Antibody changes at a loop-and-strand site on ribosomal protein bS6

A tyrosine in a loop, ringed by antibody side chains, is the landmark of this site on small ribosomal subunit protein bS6 from Candidatus Coatesbacteria. Beside it, strands offer a mix of polar and hydrophobic residues. All structures here are computed, and each effect on binding comes from a prediction of the interface, not from measurement.

Target: MRDYETTVVLSPELEADRLEAKLDGLRQLFGEGVEIKDQGVQKLAYPINHHTQARYLMVFHKNEPERIADIEAKLRLDESVIRFLTCRGE

Starting antibody: VH: EVKLEESGGGLVQPGGSMKLSCAASGFMFDEYSMNWVRQSPEKGLEWVAEIFDPSNNSAIYYAESVKERFTILRDDSKSSVYLQMNSLRAEDTGIYYCSRLDAVDEGPYFFYMGVWGAGTTVTVSS VL: DIQMTQSPTSLSASVGETVTITCRTSENIFGYLTWYQQKQGKSPQVLVYNANSLEDGVPSRFSGSGSGTQYSLKINSLQPEDFGTYYCQHSKSFPLTFGGGTKLEIK

In silico complex, binder last:
């Protein structure tokens, strides 16, 4: 078990109830004890899929290193996730 | 075979004007955004301007230090990007690179300056 | 404007050593970070994009890490061809800004 930070960048169009469902899905994906900080919608320097803005989430989680590849594979398939980055905690 | 070649640098007096050119080859130029980046001993690398590809309406962005004095232009029929520099100052002295903005479009999207020219030197001195 | 602070400003190391260069940002750049290498007399070349992704042809002894406001470039088993200056650069928002550079000299 190690500490990780995953940045998740979401499409900005999610309605409030769909956003909460997405956050619940992320909590299930990352596992027990996950903390998600919503950094809000912010401008992008370069458009992604014609979006000029995106919602930024900072996800703090504990997982076995072997689980990270599976988590990221699932993020890659999620159409509302336009970008992600995982860094090991110090 | 992807190549960028800058030209047009030289010596110029303060208040003068100069036009830099960057000729591109080996890729579909009209699919890429292009940048000018300059380098000096005092400031290191400094982004100057970007012009987006035509599918993004060739949108233009400038560093605040050059805004209203410099103009970035592109000519897709000649695969070239230009930097018209007016009201030049001593602090504009440096090596000017043109660079191509590359994109990763599989998985996470990301953009970075993946191709750089060799640079052209601009010296602003009285 | 997002300020990019690199440390150290310069570094001397022997072949075979492991070195780490850091880049601190004045605000969260959410991993929109690129590392460039510039060898003396040459233009910059990309090493690492998206904070931790290696450009094609870059040796695996290079690795990037970090998130938020702190990022690092690590060079394992330093080779003679690795000397030069290293720059971080963010692309979170305009204006794009570079770090001040880290000059790596081989002992």
């Amino acid at each position: 078990m190690r500490d990780y930070e995953t940045t998740v960048v979401l499409s900005p169009e999610l309605e409030a109830d769909r956003l909460e469902a997405k956050l619940d899905g992320l909590r299930q994906l990352f596992g027990e004890g996950v903390e998600i900080k919503d950094q809000g919608v912010q401008k992008l320097a370069y458009p992604i899929n014609h979006h000029t803005q995106a919602r930024y989430l900072m996800v703090f989680h504990k997982n076995e290193p072997e689980r990270i590849a599976d988590i990221e594979a699932k993020l890659r398939l999620d159409e509302s996730v336009i970008r992600f980055l995982t860094c090991r905690g110090e | 075979e992807v190549k960028l070649e800058e030209s047009g640098g030289g010596l110029v007096q303060p208040g003068g004007s100069m036009k830099l050119s960057c000729a591109a080859s080996g890729f579909m130029f009209d699919e890429y955004s292009m940048n000018w980046v300059r380098q000096s001993p005092e400031k290191g690398l400094e982004w100057v301007a970007e012009i987006f590809d035509p599918s993004n309406n060739s949108a233009i962005y400038y560093a605040e230090s050059v805004k209203e004095r410099f103009t970035i232009l592109r000519d897709d029929s000649k695969s070239s990007v230009y930097l018209q520099m007016n009201s030049l100052r001593a602090e504009d002295t440096g090596i000017y690179y043109c660079s191509r903005l590359d994109a990763v479009d599989e998985g996470p999207y990301f953009f970075y300056m993946g191709v750089w020219g060799a640079g052209t030197t601009v010296t602003v001195s009285s | 404007d997002i300020q990019m602070t690199q440390s150290p400003t310069s570094l001397s190391a022997s072949v075979g050593e492991t070195v780490t260069i850091t880049c601190r940002t004045s605000e969260n750049i959410f991993g929109y970070l690129t590392w460039y290498q510039q060898k003396q007399g040459k233009s910059p070349q990309v090493l690492v994009y998206n904070a931790n992704s290696l450009e094609d042809g870059v040796p695996s002894r290079f690795s990037g890490s970090g998130s938020g406001t702190q990022y690092s470039l690590k060079i394992n088993s330093l080779q003679p061809e690795d000397f030069g200056t290293y720059y971080c650069q963010h692309s979170k928002s305009f204006p794009l800004t570079f770090g001040g550079g880290t000059k790596l000299e081989i002992k």

Numbering runs sequentially along each chain. Antibody residues are labelled heavy or light, and each mutant is built from, and compared with, the best design so far.

What does heavy E50S + light F30W + light L96T do? Heavy Glu50 hydrogen-bonds to and packs against target Tyr46, which light Leu96 only grazes. Light Phe30 rests on target Thr7, Gln39, Gln42, Tyr56 and Met58, its backbone bonding to Arg83. The mutant is predicted to weaken binding greatly. No reliable pose emerges, and the three changes cannot be judged separately.

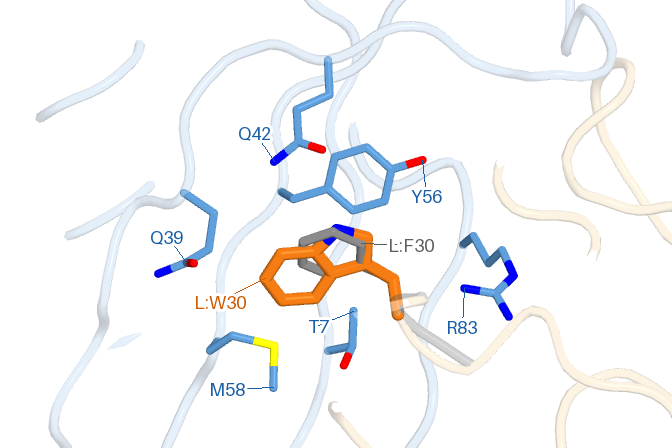
Light F30W, overlaid on the earlier pose near target Gln39, Tyr56 and Met58, with the old side chain gray, the new one orange and target residues blue. Here and below, any dashes link polar atoms that lie close in one sampled model; the description keeps to bonds found in a majority of the models.

How about light F30S alone? The Phe30 ring spans those five target residues. Predicted binding weakens sharply, and the model finds no convincing placement. Serine is probably too small and polar to cover so broad a patch.

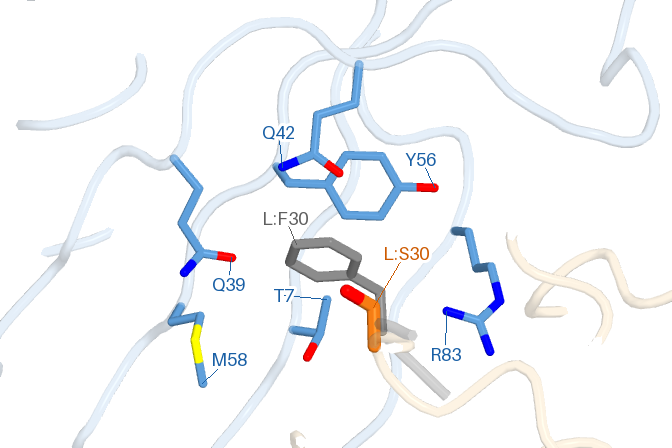
Light F30S beside target Thr7, Gln39, Gln42, Tyr56 and Met58.

What follows from heavy S55K + heavy P108L + light L96P? Heavy Ser55 has no stable contact, heavy Pro108 lies against target Arg83 and Phe84, and light Leu96 brushes Tyr46. Together the changes are predicted to weaken binding severely. Without a dependable pose, the cause stays open.

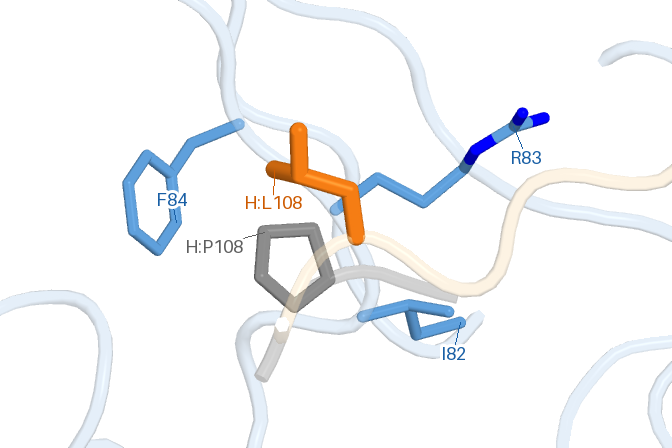
Heavy P108L beside target Ile82, Arg83 and Phe84.

What is the effect of light Y32G? Light Tyr32 hydrogen-bonds to target Tyr56 and packs against it and Arg83. The change is predicted to weaken binding. Glycine makes no lasting contact, and light Phe30 and Asn50 lose their hydrogen bonds to Arg83, although heavy Phe110 now packs there. The ring may help hold its neighbours in place.

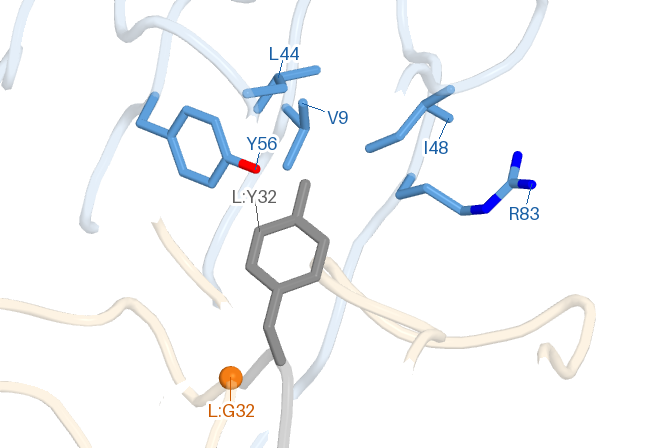
Light Y32G near target Leu44, Tyr56 and Arg83.

What happens with light L96F? Light Leu96, in CDR-L3, only skims target Tyr46. Binding is predicted to weaken a great deal, and the pose becomes uncertain. So faint a contact does not explain this; perhaps the larger ring crowds the antibody residues around Tyr46.

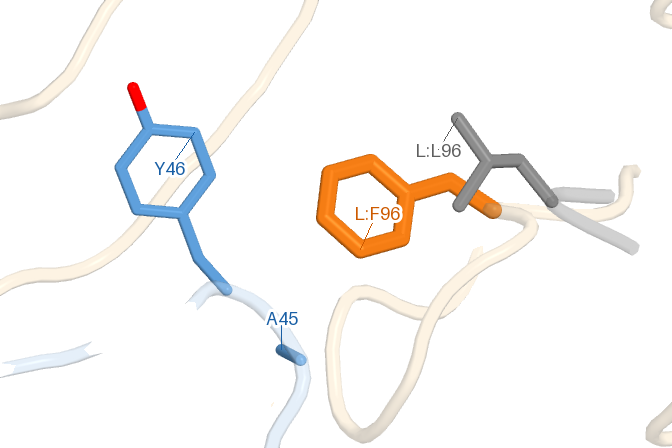
Light L96F beside target Ala45 and Tyr46.

How does light F94L fare? Light Phe94 packs against target Ala45 and Tyr46. The prediction is much weaker binding, with no trustworthy pose. Leucine is also hydrophobic, so the size and flat face of the ring seem to matter.

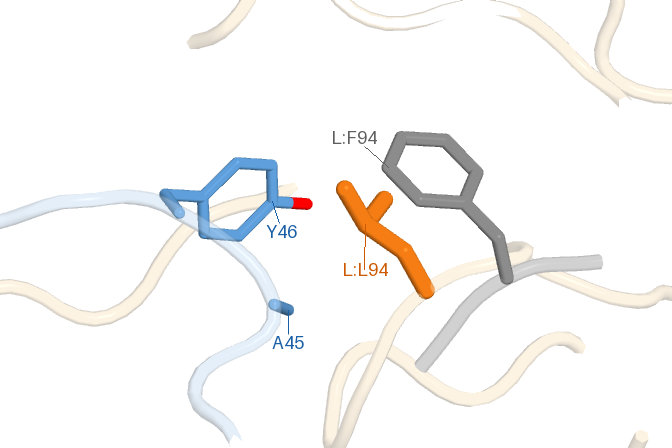
Light F94L beside target Ala45 and Tyr46.

What comes of heavy Y109M? Heavy Tyr109, in CDR-H3, packs against target Ile48 and Asn49 and hydrogen-bonds to the latter. Predicted binding is about the same, and tyrosine stays. Methionine keeps only the Ile48 contact, suggesting that the Asn49 bond adds little.

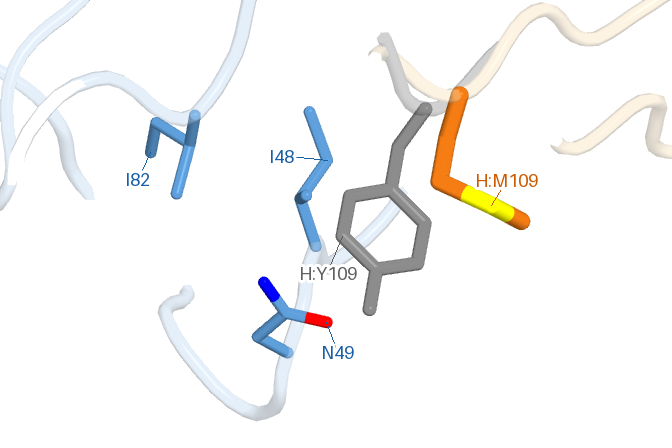
Heavy Y109M near target Ile48, Asn49 and Ile82.

And heavy P108A? Heavy Pro108 touches target Arg83 and Phe84. The change is predicted to leave binding essentially unaltered and is not kept. Alanine still meets Arg83, so proline's rigidity appears dispensable.

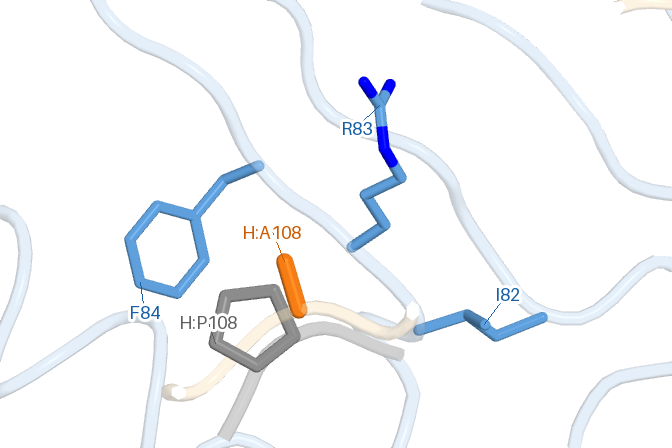
Heavy P108A beside target Ile82, Arg83 and Phe84.

What does light N28F + light N50Q + light F94Y do? Light Asn28 grazes target Met58, light Asn50 hydrogen-bonds to Arg83, and light Phe94 rests on Ala45 and Tyr46. The set is predicted to weaken binding markedly. The complex cannot be modelled reliably, and no single change can be blamed.

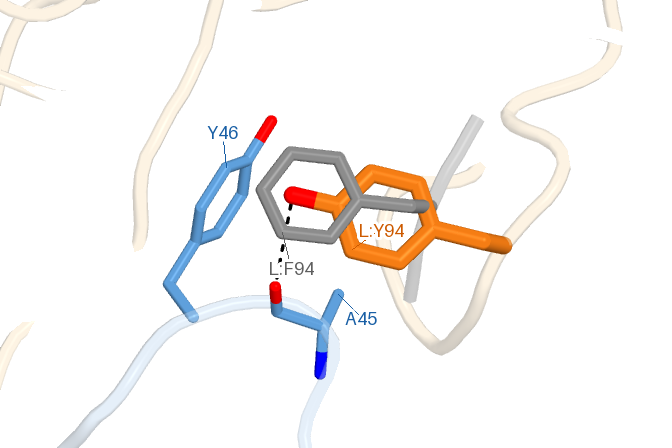
Light F94Y beside target Ala45 and Tyr46.

What about light K92Y? Light Lys92 hydrogen-bonds to target Gln42, while its backbone pairs with that of Ala45. Predicted binding weakens drastically, leaving no credible pose. A stiff ring may fail to reach Gln42 as the flexible lysine does, and could disturb the backbone pairing.

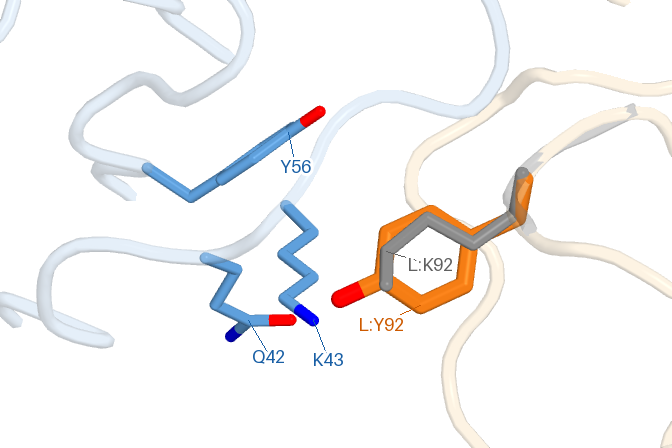
Light K92Y, overlaid on the earlier pose near target Gln42, Lys43 and Tyr56.

How does heavy Y109T compare? Heavy Tyr109 still contacts target Ile48 and Asn49. Predicted binding hardly moves, so tyrosine again remains. Threonine makes no consistent contact, which implies that this position contributes little in this pose.

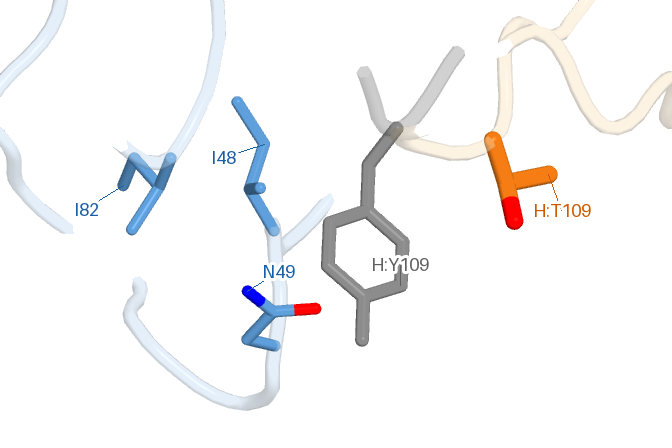
Heavy Y109T near target Ile48, Asn49 and Ile82.

What results from heavy N56R + light F30Y + light G31Y? Heavy Asn56 brushes target Pro47, light Phe30 covers the patch around Tyr56, and the backbone of light Gly31 bonds to Arg83. The mutant is predicted to weaken binding greatly. No firm pose is found; all three side chains grow, so crowding is possible but cannot be located.

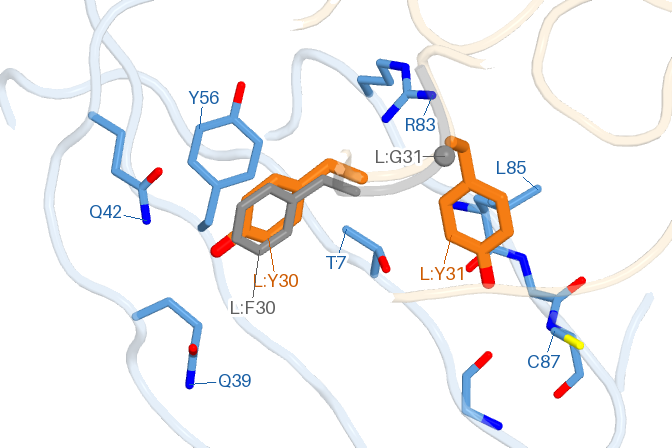
Light F30Y + light G31Y, overlaid on the earlier pose near target Thr7, Tyr56, Arg83 and Cys87.

What does heavy P108L do by itself? The proline sits against target Arg83 and Phe84. This change is predicted to strengthen binding, and the mutant becomes the best design so far. Leucine packs against Phe84 alone, perhaps fitting it more snugly, though the contacts do not settle why. The earlier triple containing it probably suffered from heavy S55K, light L96P or both.

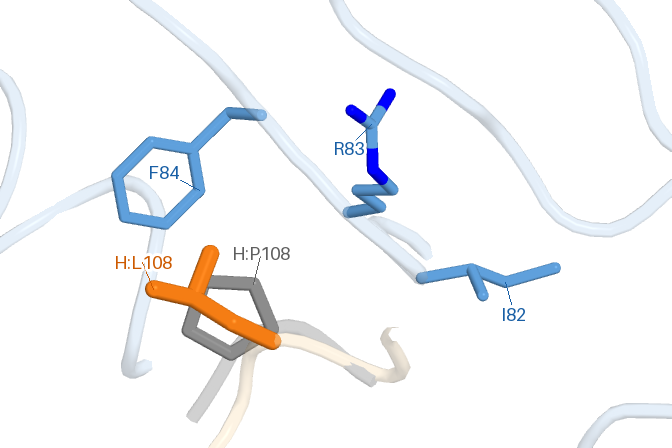
Heavy P108L beside target Ile82, Arg83 and Phe84.

What happens when light G31R is added? Light Gly31 offers only its backbone hydrogen bond to target Arg83. Binding is predicted to strengthen greatly, and the change is carried forward. Arginine packs against target Cys87, and the pose shifts. Heavy Asp105 forms a salt bridge with Arg83, heavy Leu108 reaches Leu85, and light Asn28 hydrogen-bonds to Gln39. Heavy Tyr109 leaves Ile48, while light Phe30 loses Thr7 and its backbone bond to Arg83. The gain probably reflects this whole reseating more than arginine's own contact.

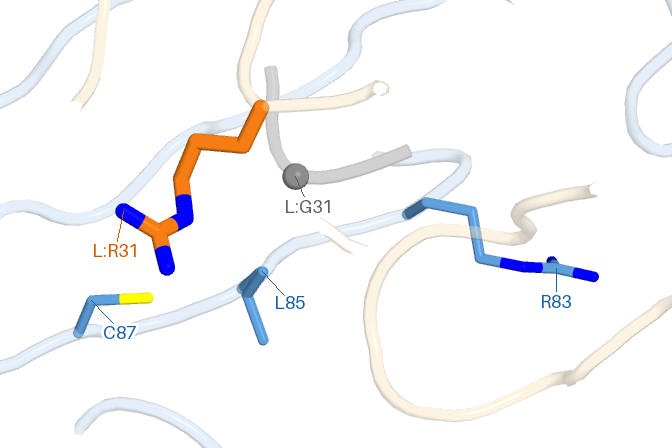
Light G31R beside target Arg83, Leu85 and Cys87.

How does heavy Y109Q + light F30W + light F94Y fare? Heavy Tyr109 now packs against target Arg83, light Phe30 against Gln39, Gln42, Tyr56 and Met58, and light Phe94 against Ala45 and Tyr46. The combination is predicted to weaken binding sharply. Heavy Gln109 hydrogen-bonds to Arg83, light Trp30 trades Gln42 for Thr7, light Tyr94 loses Tyr46, and light Asn28 loses its bond to Gln39. The altered rings may fit less well, but their effects are not isolated.

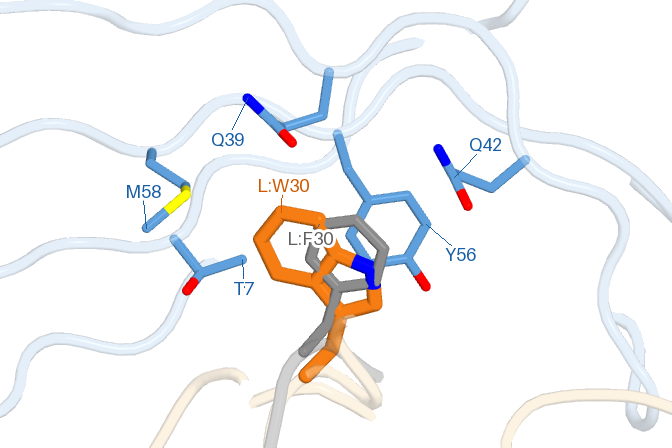
Light F30W beside target Thr7, Gln39, Gln42, Tyr56 and Met58.

What comes of heavy M28T + light A51V + light S91A? Heavy Met28 and light Ala51 have no stable target contact in this pose, and light Ser91 grazes target Ala45 and Tyr46. The mutant is predicted to strengthen binding, and all three changes are kept. Contacts at these positions stay the same, so they neither explain the gain nor single out its source.

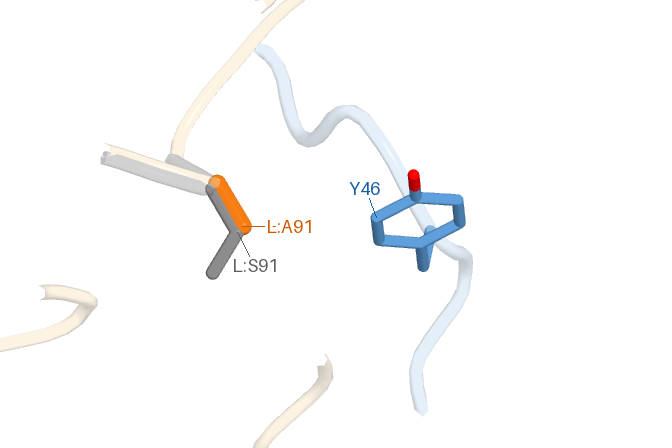
Light S91A beside target Tyr46.

The best design overall carries heavy M28T + heavy P108L + light G31R + light A51V + light S91A. It is predicted to bind far more strongly than the start, with a confidently modelled interface.

Final antibody: VH: EVKLEESGGGLVQPGGSMKLSCAASGFTFDEYSMNWVRQSPEKGLEWVAEIFDPSNNSAIYYAESVKERFTILRDDSKSSVYLQMNSLRAEDTGIYYCSRLDAVDEGLYFFYMGVWGAGTTVTVSS VL: DIQMTQSPTSLSASVGETVTITCRTSENIFRYLTWYQQKQGKSPQVLVYNVNSLEDGVPSRFSGSGSGTQYSLKINSLQPEDFGTYYCQHAKSFPLTFGGGTKLEIK

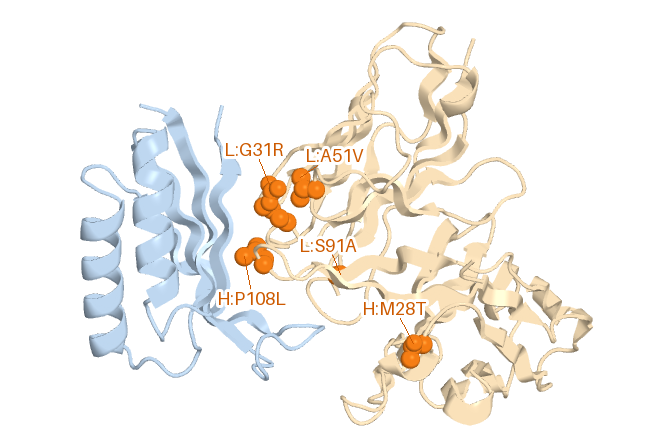
The final complex, with the target pale blue, the antibody pale orange and the changed side chains as orange spheres.

What does this target want from a binder? The predictions favor enclosing target Tyr46 with heavy Glu50, Phe52, Leu101 and Phe111 and light Phe94, though only the last is changed alone. They favor phenylalanine at light 30 over the Tyr56 and Met58 patch, tyrosine at light 32 bonding to Tyr56, and lysine at light 92 bonding to Gln42. Along the target strand from Arg83 to Cys87, they favor hydrophobic leucine at heavy 108 and a long arginine at light 31, in a pose that pairs acidic heavy Asp105 with Arg83. Heavy 109 is tolerant, at least in the starting pose. The predictions argue against shrinking the aromatics at light 30, 32 and 94, and against putting rings at light 92 or 96.